Antibody Fv design against a DUF1330 domain protein

The target is a DUF1330 domain-containing protein from the Bacteroidota/Chlorobiota group, possibly a single domain of it. The site is a helical stretch that mixes charged and nonpolar side chains. All structures and changes in binding described here are computed, not measured.

Target sequence: MKNYIITQFIFLNEGKEEDFLQYEEAVLPLLKNHNGLLRWRIRPDKENIIHPAGDEQPFEIHIVYFDSKDDFLAYKNDPERLKHTGLAESAVKKIILIESEGTNRNEK

Starting Fv: VH: EVQLVESGGGLIQPGGSLRLSCVVSGFTISDYVMSWIRQAPGKGLEWVSVILFGDITYYADSVKGRFTISRDSSQNTLYLQMNSLRAEDTAVYYCARVSGSFDAWGQGTLVTVSS VL: DIQMTQSPSPLSASVGDRVTITCQASQDIKDNLNWYQQKPGKAPKLLIHDADKLQAGVPSRFSGSGSGTDFTFTISSLQPEDIATYYCQQWALSSFTFGGGTKVEIK

Co-folded model of the target and the binder:
Amino acid sequence: MKNYIITQFIFLNEGKEEDFLQYEEAVLPLLKNHNGLLRWRIRPDKENIIHPAGDEQPFEIHIVYFDSKDDFLAYKNDPERLKHTGLAESAVKKIILIESEGTNRNEK
Amino acid sequence: EVQLVESGGGLIQPGGSLRLSCVVSGFTISDYVMSWIRQAPGKGLEWVSVILFGDITYYADSVKGRFTISRDSSQNTLYLQMNSLRAEDTAVYYCARVSGSFDAWGQGTLVTVSS
Amino acid sequence: DIQMTQSPSPLSASVGDRVTITCQASQDIKDNLNWYQQKPGKAPKLLIHDADKLQAGVPSRFSGSGSGTDFTFTISSLQPEDIATYYCQQWALSSFTFGGGTKVEIK
């Protein structure tokens, strides 16, 4: 299993859903070039968020596995991804990003 | 409105040091790759340095080992520390925002290296 | 490093002429090529990104084409306000390289 995990809670500016989906269509396919795997891409319904810490709801939650932190940084700095920086900045209100490392612990 | 404002230029003797600053507004500096570009009087544009995500840095061969790019996200400021300055470092220094291209530039600050 | 060879330099033309500037990369850079205009005493301005994409607000008489190693920038009908120096620029992750520039003057 991959040893470096990125979890993102992605909040959008109002009305920017289509712009963000366009951004994702361009940059998510680049993950495979950097030993990245989009493990989960979750679009929560508001009625399924049981304990929000406020009024904000993430538009999407991503969990991405990389072989290493260096692979994650190589993805972030991919020239093809960087061409879309302006679209991402326009669409995204904020991201809560969690980086973690560790051994995968399966109980089976 | 996107703005980039360079400062810290001036007259310095060969072998001296200067630190350039670039204060940005209208965007958050940590959301972009940032770069320094210079232009000697009457000459073309020359890329100097870039700072990528994760603070990974690269330099033109002409400045490696002498110049250091850095940034302070809390002050929305990009820096260029220039050491061991030479006459050929005389130029207007621009900071620029990178989004696949240099899509926003400052007005530049003049560095003159002369005895 | 990737070398960028830009020609002609300088270039003189009449108002209304079609102006063509070429840029050649020392290795394949796909479409990772940008064009800038610089007027005297001013910072450069991005005109064309990704070889052929016009930046918002740039007049349609400006265009770009090419891929790989050979790139062309065209002004379809030169205007007096187009007197400037034009630069091509390539981007690789570890470096950026400008062409030598083409100063466009009115005859």
């Amino acid at each position: 299993m991959k040893n470096y995990i990125i979890t993102q809670f992605i909040f959008l500016n109002e009305g920017k859903e289509e712009d963000f989906l366009q951004y994702e269509e361009a940059v998510l396919p680049l993950l495979k070039n950097h030993n990245g795997l989009l493990r989960w891409r979750i679009r929560p319904d508001k009625e399924n968020i049981i304990h929000p810490a406020g009024d904000e709801q993430p538009f999407e939650i991503h969990i991405v596995y990389f072989d290493s932190k260096d692979d994650f940084l190589a993805y972030k700095n991919d020239p093809e991804r960087l061409k879309h920086t302006g679209l991402a900045e326009s669409a995204v209100k904020k991201i809560i990003l969690i980086e973690s490392e560790g051994t995968n612990r399966n109980e089976k | 409105e996107v703005q980039l404002v360079e400062s810290g230029g001036g007259l310095i003797q060969p072998g001296g040091s200067l630190r350039l600053s670039c204060v940005v507004s209208g965007f958050t500096i940590s959301d972009y790759v940032m770069s320094w570009i210079r232009q000697a009087p009457g000459k073309g544009l020359e890329w100097v340095s870039v700072i990528l995500f994760g603070d990974i840095t690269y330099y033109a061969d002409s400045v490696k080992g002498r110049f250091t790019i850095s940034r302070d996200s809390s002050q929305n400021t990009l820096y260029l520390q220039m050491n061991s300055l030479r006459a050929e470092d005389t130029a207007v220094y621009y900071c620029a925002r990178v989004s696949g291209s240099f899509d926003a530039w400052g007005q530049g600050t003049l560095v003159t290296v002369s005895s | 490093d990737i070398q960028m060879t830009q020609s002609p330099s300088p270039l003189s033309a009449s108002v209304g002429d079609r102006v063509t500037i070429t840029c050649q990369a020392s290795q394949d850079i796909k479409d990772n090529l940008n064009w800038y205009q610089q007027k005297p005493g001013k910072a450069p301005k991005l005109l064309i990104h990704d070889a052929d994409k016009l930046q918002a607000g740039v007049p349609s008489r400006f265009s770009g084409s090419g891929s790989g190693t050979d790139f062309t920038f065209t002004i379809s009908s030169l205007q007096p306000e187009d007197i400037a120096t034009y630069y091509c620029q390539q981007w690789a992750l570890s470096s950026f390289t400008f062409g030598g520039g083409t100063k466009v003057e009115i005859k």

Numbering is sequential along each chain. Antibody residues are labelled VH or VL, and unlabelled residues belong to the target.

In the starting model, VH Asp31 and VH Tyr32 face Glu89, while VH Val33 lies against Leu82. CDR-H2 covers Leu73, Lys76, Asn77 and Leu82. CDR-L1 and CDR-L2 meet Lys83, and CDR-L3 rests on Asn77, Pro79 and Leu82. Each mutant is built on and compared with the template, meaning the best design so far.

1. VH Phe53Leu/VH Gly100Leu is predicted to be very damaging. VH Leu53 still meets Lys76 and Asn77 but loses the ring's contact with Leu82. VH Leu100 presses against Lys83, which the glycine only grazed, and Lys83 loses contacts with VL Asn32 and VL Asp50. VH Val33 also leaves Leu82. Both thinner hydrophobic cover and crowding of the lysine may contribute.

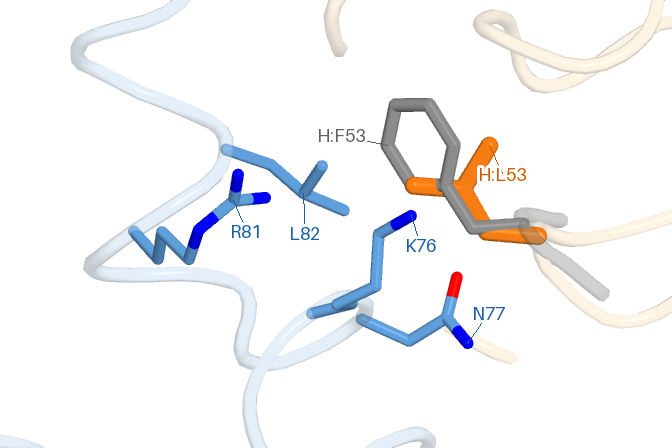
VH Phe53Leu beside Lys76, Asn77, Arg81 and Leu82, with the old side chain gray, the new one orange and target residues blue. In every panel, a dashed line is a polar contact in that particular model; the discussion ignores those that don't recur across predictions.

2. VH Tyr32Arg/VH Gly54Thr is also predicted to be very damaging. The template's tyrosine lies against Thr85 and hydrogen-bonds to Glu89, and its glycine skims Leu73. The mutant cannot be placed reliably on the target, so there are no new contacts to explain the result.

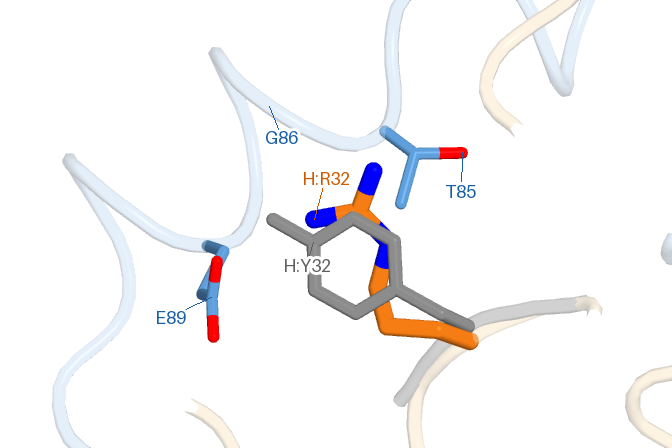
VH Tyr32Arg, overlaid on the template's pose, with Thr85, Gly86 and Glu89.

3. VH Asp31Ser/VL Asp31Asn is predicted to be advantageous. Each aspartate sat near a like charge, the VH one by Glu89 and the VL one by Glu80. VH Ser31 now hydrogen-bonds to Glu89, although VH Tyr32 stops doing so, and VL Asn31 gives up a salt bridge with Lys83. Relief of repulsion probably outweighs these losses. This mutant becomes the template.

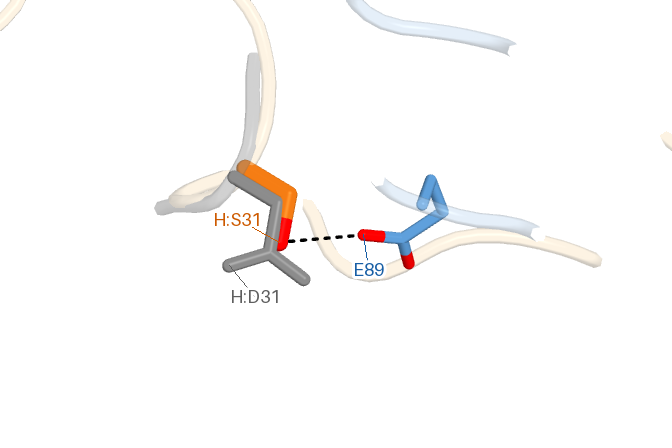
VH Asp31Ser next to Glu89.

4. For VH Val33Met/VL Leu93Phe, the prediction is very damaging. The valine sits against Leu82, while the leucine only brushes Pro79 in this template. Both replacements are larger and may not fit, but the mutant has no dependable modelled pose with which to check this.

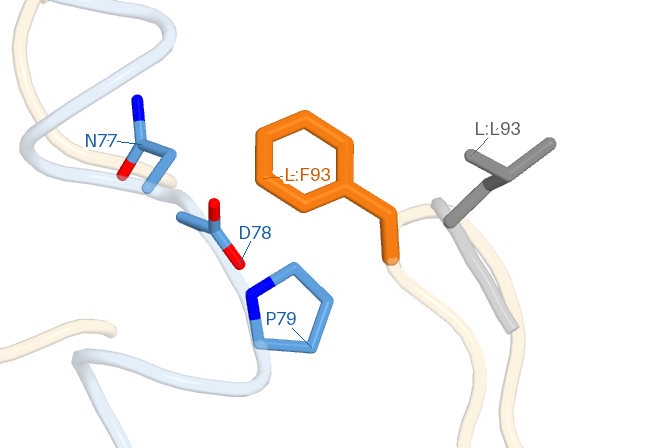
VL Leu93Phe with Asn77, Asp78 and Pro79.

5. VH Leu52Ile/VH Ser99Ala is predicted to be damaging. The isoleucine meets Asn77 just as the leucine did. The alanine settles against Thr85, where the serine had only glancing contact with Leu82, Lys83 and Thr85. These contacts do not account for the decline.

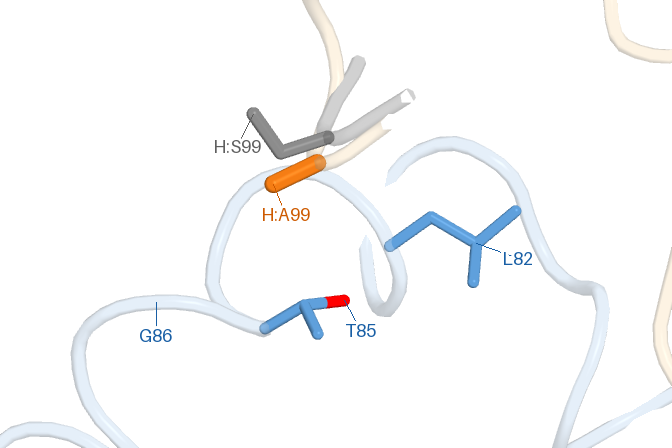
VH Ser99Ala near Leu82, Thr85 and Gly86.

6. A damaging effect is also predicted for VH Tyr32Gln/VL Asn31Ser. The glutamine only skims Thr85 and Glu89, both of which the tyrosine lay against, and the serine loses the asparagine's faint contact with Lys83. A flexible amide is probably a poor stand-in for a broad, flat ring.

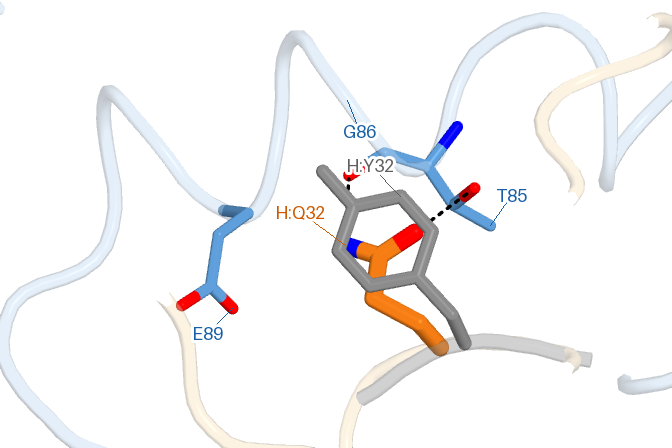
VH Tyr32Gln with Thr85, Gly86 and Glu89.

7. VH Ser31Arg/VH Ser99Tyr is predicted to be very damaging. The arginine loses the serine's hydrogen bond to Glu89 and forms no salt bridge in return, merely grazing Thr85. VH Tyr99 spreads across Lys83, His84, Thr85 and Gly86, and VH Tyr32 regains its bond to Glu89. More contact evidently need not mean a better fit.

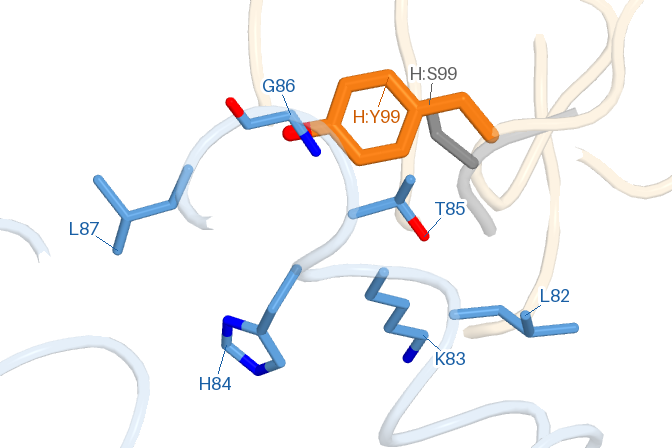
VH Ser99Tyr along the target from Leu82 to Leu87.

8. VH Ser99Asn/VL Leu93Pro is predicted to be advantageous. Where the serine made only light contact, the asparagine hydrogen-bonds to the backbone of Thr85 and Gly86. The proline sits more firmly on Pro79 than the leucine did and may stiffen CDR-L3. VH Tyr32 recovers its bond to Glu89, and VL Trp91 gains contact with Lys83. Either substitution could be responsible, and both pass into the new template.

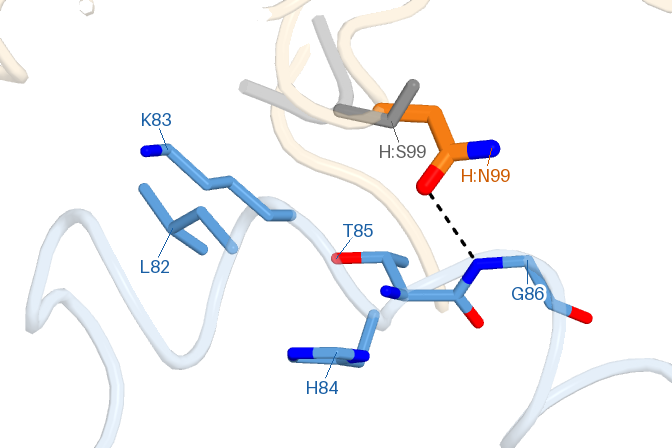
VH Ser99Asn along the target from Leu82 to Gly86.

9. The prediction for VH Tyr32Asn/VH Leu52Tyr is very damaging. The short asparagine hardly reaches Glu89, giving up the tyrosine's hydrogen bond and its cover of Thr85 and Gly86. VH Tyr52 keeps Asn77 and extends to Leu82, but VH Phe53 loses Leu82, suggesting that the rings compete. VH Asn99 also loses its bonds to the target backbone.

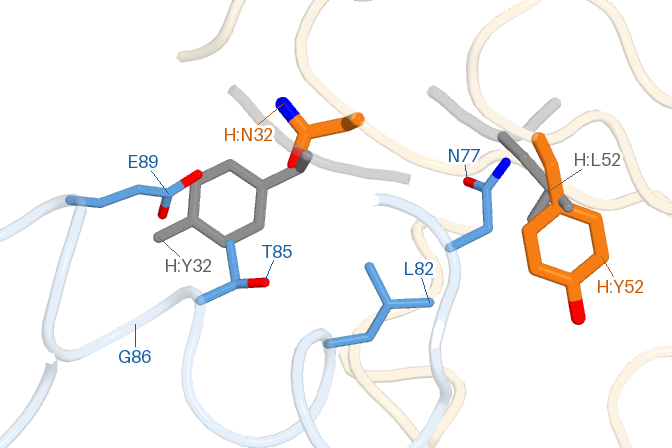
VH Tyr32Asn and VH Leu52Tyr with Asn77, Leu82, Thr85, Gly86 and Glu89.

10. VH Ser31Asn/VL Leu33Phe is predicted to be advantageous. The serine only skims Thr85 and Glu89 in this template, whereas the longer, still neutral asparagine rests against Glu89. Neither residue at VL position 33 has a stable target contact, so any effect there is presumably indirect. VH Thr28 gains a backbone hydrogen bond to Glu89 and VL Pro93 reaches Leu82, though VH Asn99 sits less closely against Thr85. The pair is carried forward as the template.

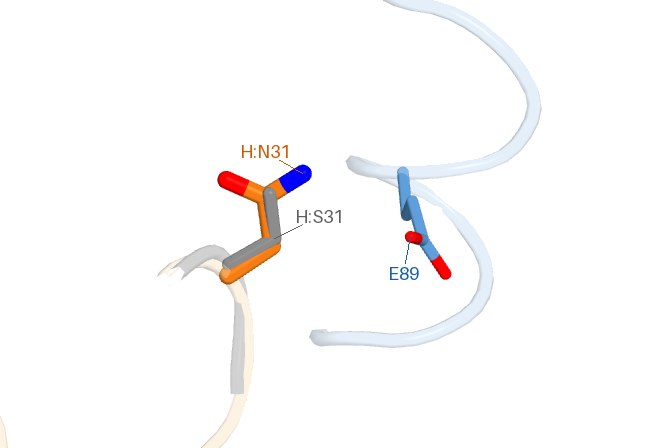
VH Ser31Asn beside Glu89.

11. VH Tyr32Ser/VL Trp91Ile is predicted to be very damaging. The tyrosine covered Thr85, Gly86 and Glu89, and the tryptophan spanned Pro79, Leu82 and Lys83. Neither smaller replacement stays in contact with the target. VH Phe53 and VH Asn99 make new contacts with Thr85, but these apparently cannot make up for the missing aromatic surface.

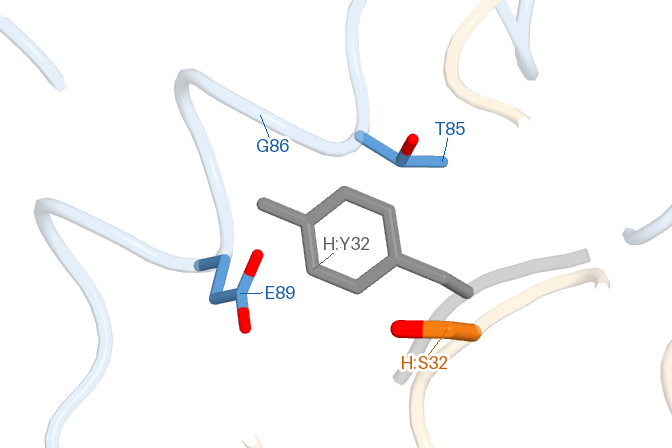
VH Tyr32Ser with Thr85, Gly86 and Glu89.

12. VH Phe27Asp/VH Tyr32His is likewise predicted to be very damaging. The aspartate puts negative charge near Glu89, which the phenylalanine only brushed. The histidine still meets Glu89 but lacks the tyrosine's hydrogen bond and its reach to Thr85 and Gly86. VH Arg97 gains a salt bridge with Glu89, yet VH Thr28 and VH Asn31 lose their contacts there, suggesting a disturbed CDR-H1.

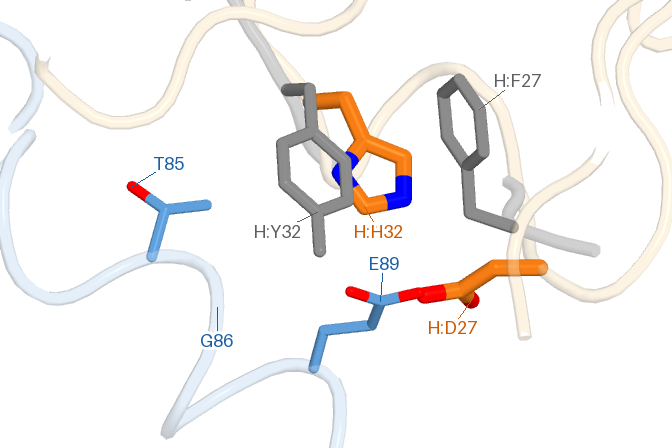
VH Tyr32His and VH Phe27Asp near Thr85, Gly86 and Glu89.

13. VH Asn99Ser/VL Asn31Ile is predicted to be damaging. The restored serine is apparently too short to bond to the backbone of Thr85 and Gly86, and neighbouring VH Gly100 loses a backbone-to-backbone bond with Leu82. The isoleucine cannot reproduce the hydrogen bond that VL Asn31 makes to Lys83 in this template. The result fits a role for VH Asn99 without isolating it.

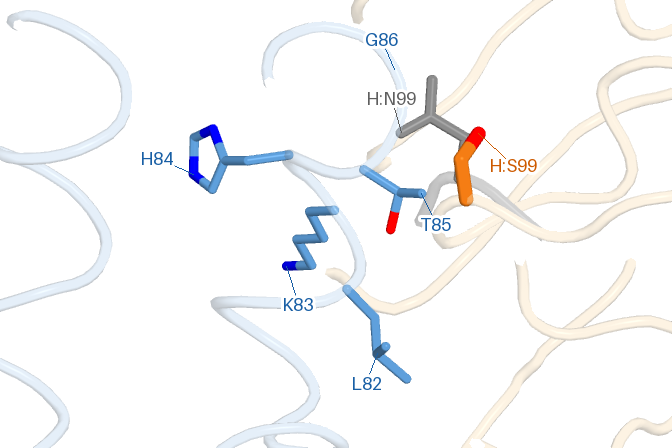
VH Asn99Ser along the target from Leu82 to Gly86.

14. A very damaging effect is predicted for VH Leu52Ile/VL Pro93Thr. The threonine trades the proline's nonpolar contacts with Pro79 and Leu82 for contact with Asn77, including a hydrogen bond to its backbone. The isoleucine keeps the leucine's contact with Asn77, but VH Ile56 leaves Leu73 and VH Asn31 leaves Glu89. The new polar bond seems a poor exchange, although VH Leu52Ile, also present in mutant 5, may share the blame.

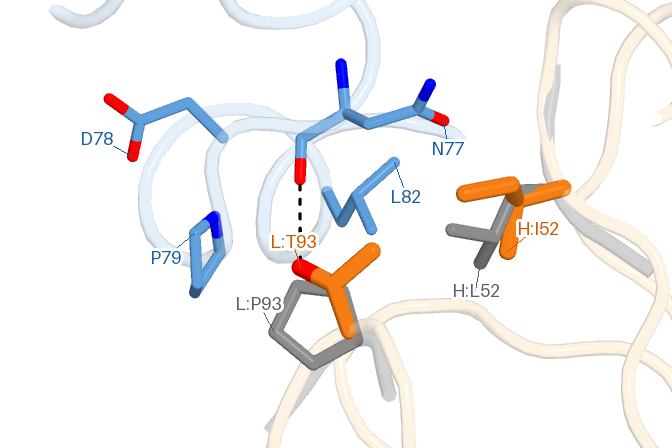
VL Pro93Thr and VH Leu52Ile with Asn77, Asp78, Pro79 and Leu82.

15. VH Thr28Arg/VL Pro93Tyr is predicted to be very damaging. The arginine only grazes Glu89 despite its opposite charge, and the backbone hydrogen bond from this position disappears. The tyrosine makes no lasting target contact, abandoning Pro79 and Leu82. Together with mutant 4, this suggests that an aromatic ring fits poorly at VL position 93.

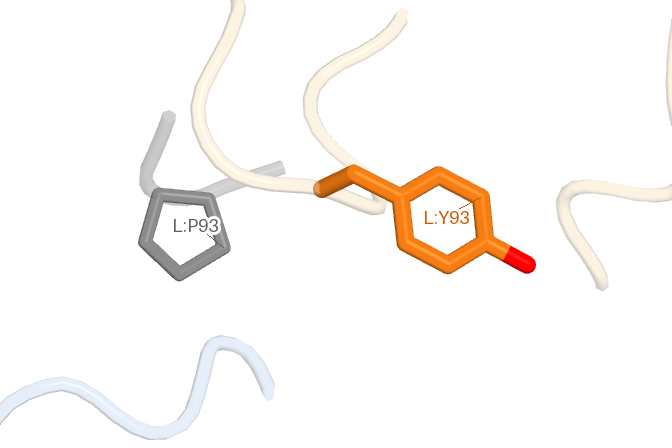
VL Pro93Tyr, with the template overlaid on the mutant's pose and no target residue near enough to draw.

16. VH Asn99Tyr/VH Gly100Gln is predicted to be very damaging as well. The tyrosine lies across Thr85, Gly86 and Glu89 without the asparagine's bonds to the backbone. The glutamine bonds to the backbone of Lys83, but the glycine's bond to Leu82 is gone. VH Thr28, VH Asn31 and VH Tyr32 all lose contacts, so a bulkier CDR-H3 may be displacing CDR-H1.

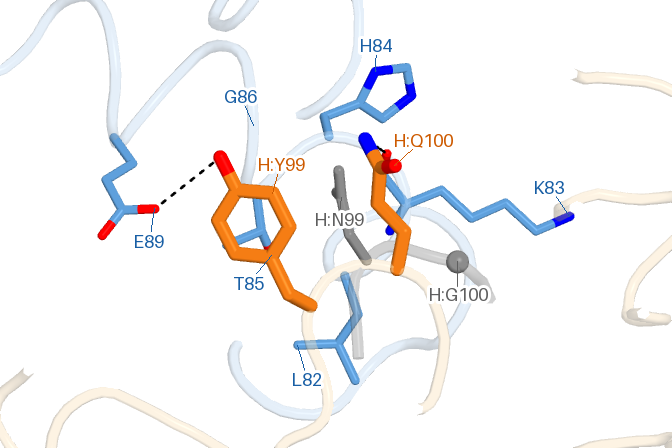
VH Asn99Tyr and VH Gly100Gln with Leu82 through Gly86 and Glu89.

17. VH Ile56Leu/VL Asn31Arg is predicted to be tolerated, with essentially no change. The leucine covers Leu73 as the isoleucine did. The arginine only brushes Lys83, so the asparagine's hydrogen bond there seems dispensable, unless the two substitutions offset each other. The template stays the same.

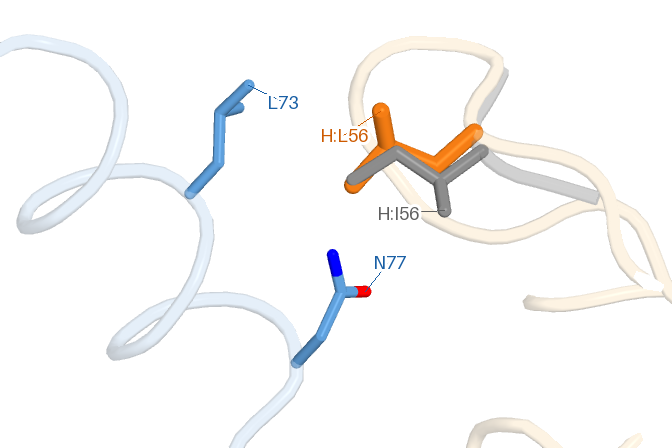
VH Ile56Leu near Leu73 and Asn77.

18. For VH Phe27Pro/VH Tyr32Asp, the predicted effect is very damaging. Neither new residue keeps a target contact, so the phenylalanine's light touch on Glu89 and the tyrosine's cover of Thr85, Gly86 and Glu89 are lost. Glu89 pairs with VH Ser30 and VH Arg97 instead of VH Thr28 and VH Asn31. The proline may reshape the loop, and the aspartate may be repelled by Glu89.

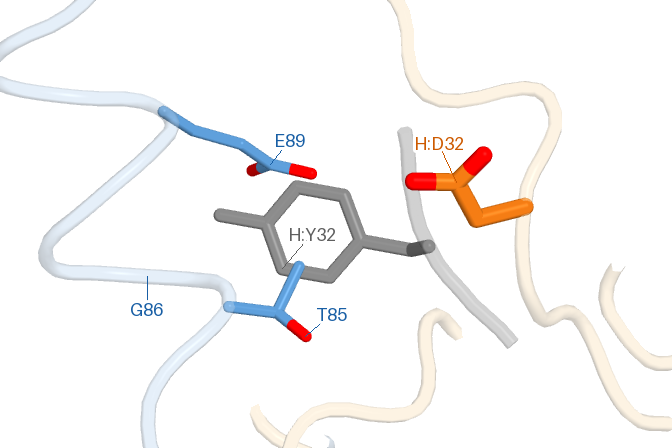
VH Tyr32Asp with Thr85, Gly86 and Glu89.

The best design overall is mutant 10, which differs from the start by VH Asp31Asn/VH Ser99Asn/VL Asp31Asn/VL Leu33Phe/VL Leu93Pro. It is predicted to bind far better than the starting Fv, and its interface is modelled with confidence.

Final Fv: VH: EVQLVESGGGLIQPGGSLRLSCVVSGFTISNYVMSWIRQAPGKGLEWVSVILFGDITYYADSVKGRFTISRDSSQNTLYLQMNSLRAEDTAVYYCARVNGSFDAWGQGTLVTVSS VL: DIQMTQSPSPLSASVGDRVTITCQASQDIKNNFNWYQQKPGKAPKLLIHDADKLQAGVPSRFSGSGSGTDFTFTISSLQPEDIATYYCQQWAPSSFTFGGGTKVEIK

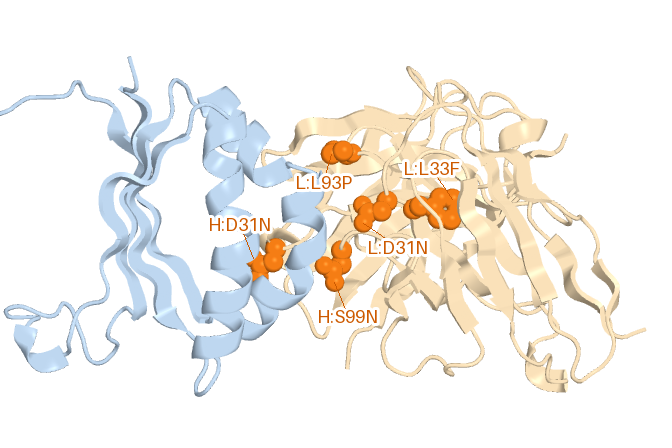
The final complex, with the target pale blue, the Fv pale orange and side chains that differ from the start shown as orange spheres.

Because substitutions came in pairs, preferences at single positions are inferences. The predictions favor hydrophobic cover of Pro79 and Leu82, supplied by VH Val33, VH Phe53, VL Trp91 and a compact VL Pro93. VH Leu52 meets Asn77, and either isoleucine or leucine at VH position 56 covers Leu73. Lys83 pairs with VL Asp50 and VL Asn32, while VL position 31 seems more permissive.

Around Thr85, Gly86 and Glu89, the predictions favor tyrosine at VH position 32, since every mutant lacking it fares worse. They also favor a neutral polar residue at VH position 31, the VH Thr28 backbone within reach of Glu89, and asparagine followed by glycine at VH positions 99 and 100 to bond with the target backbone. The features to avoid are acidic side chains near Glu80 or Glu89, arginine in CDR-H1 as a would-be partner for Glu89, loss of the interface aromatics, and bulky residues at VH positions 99 and 100 or VL position 93.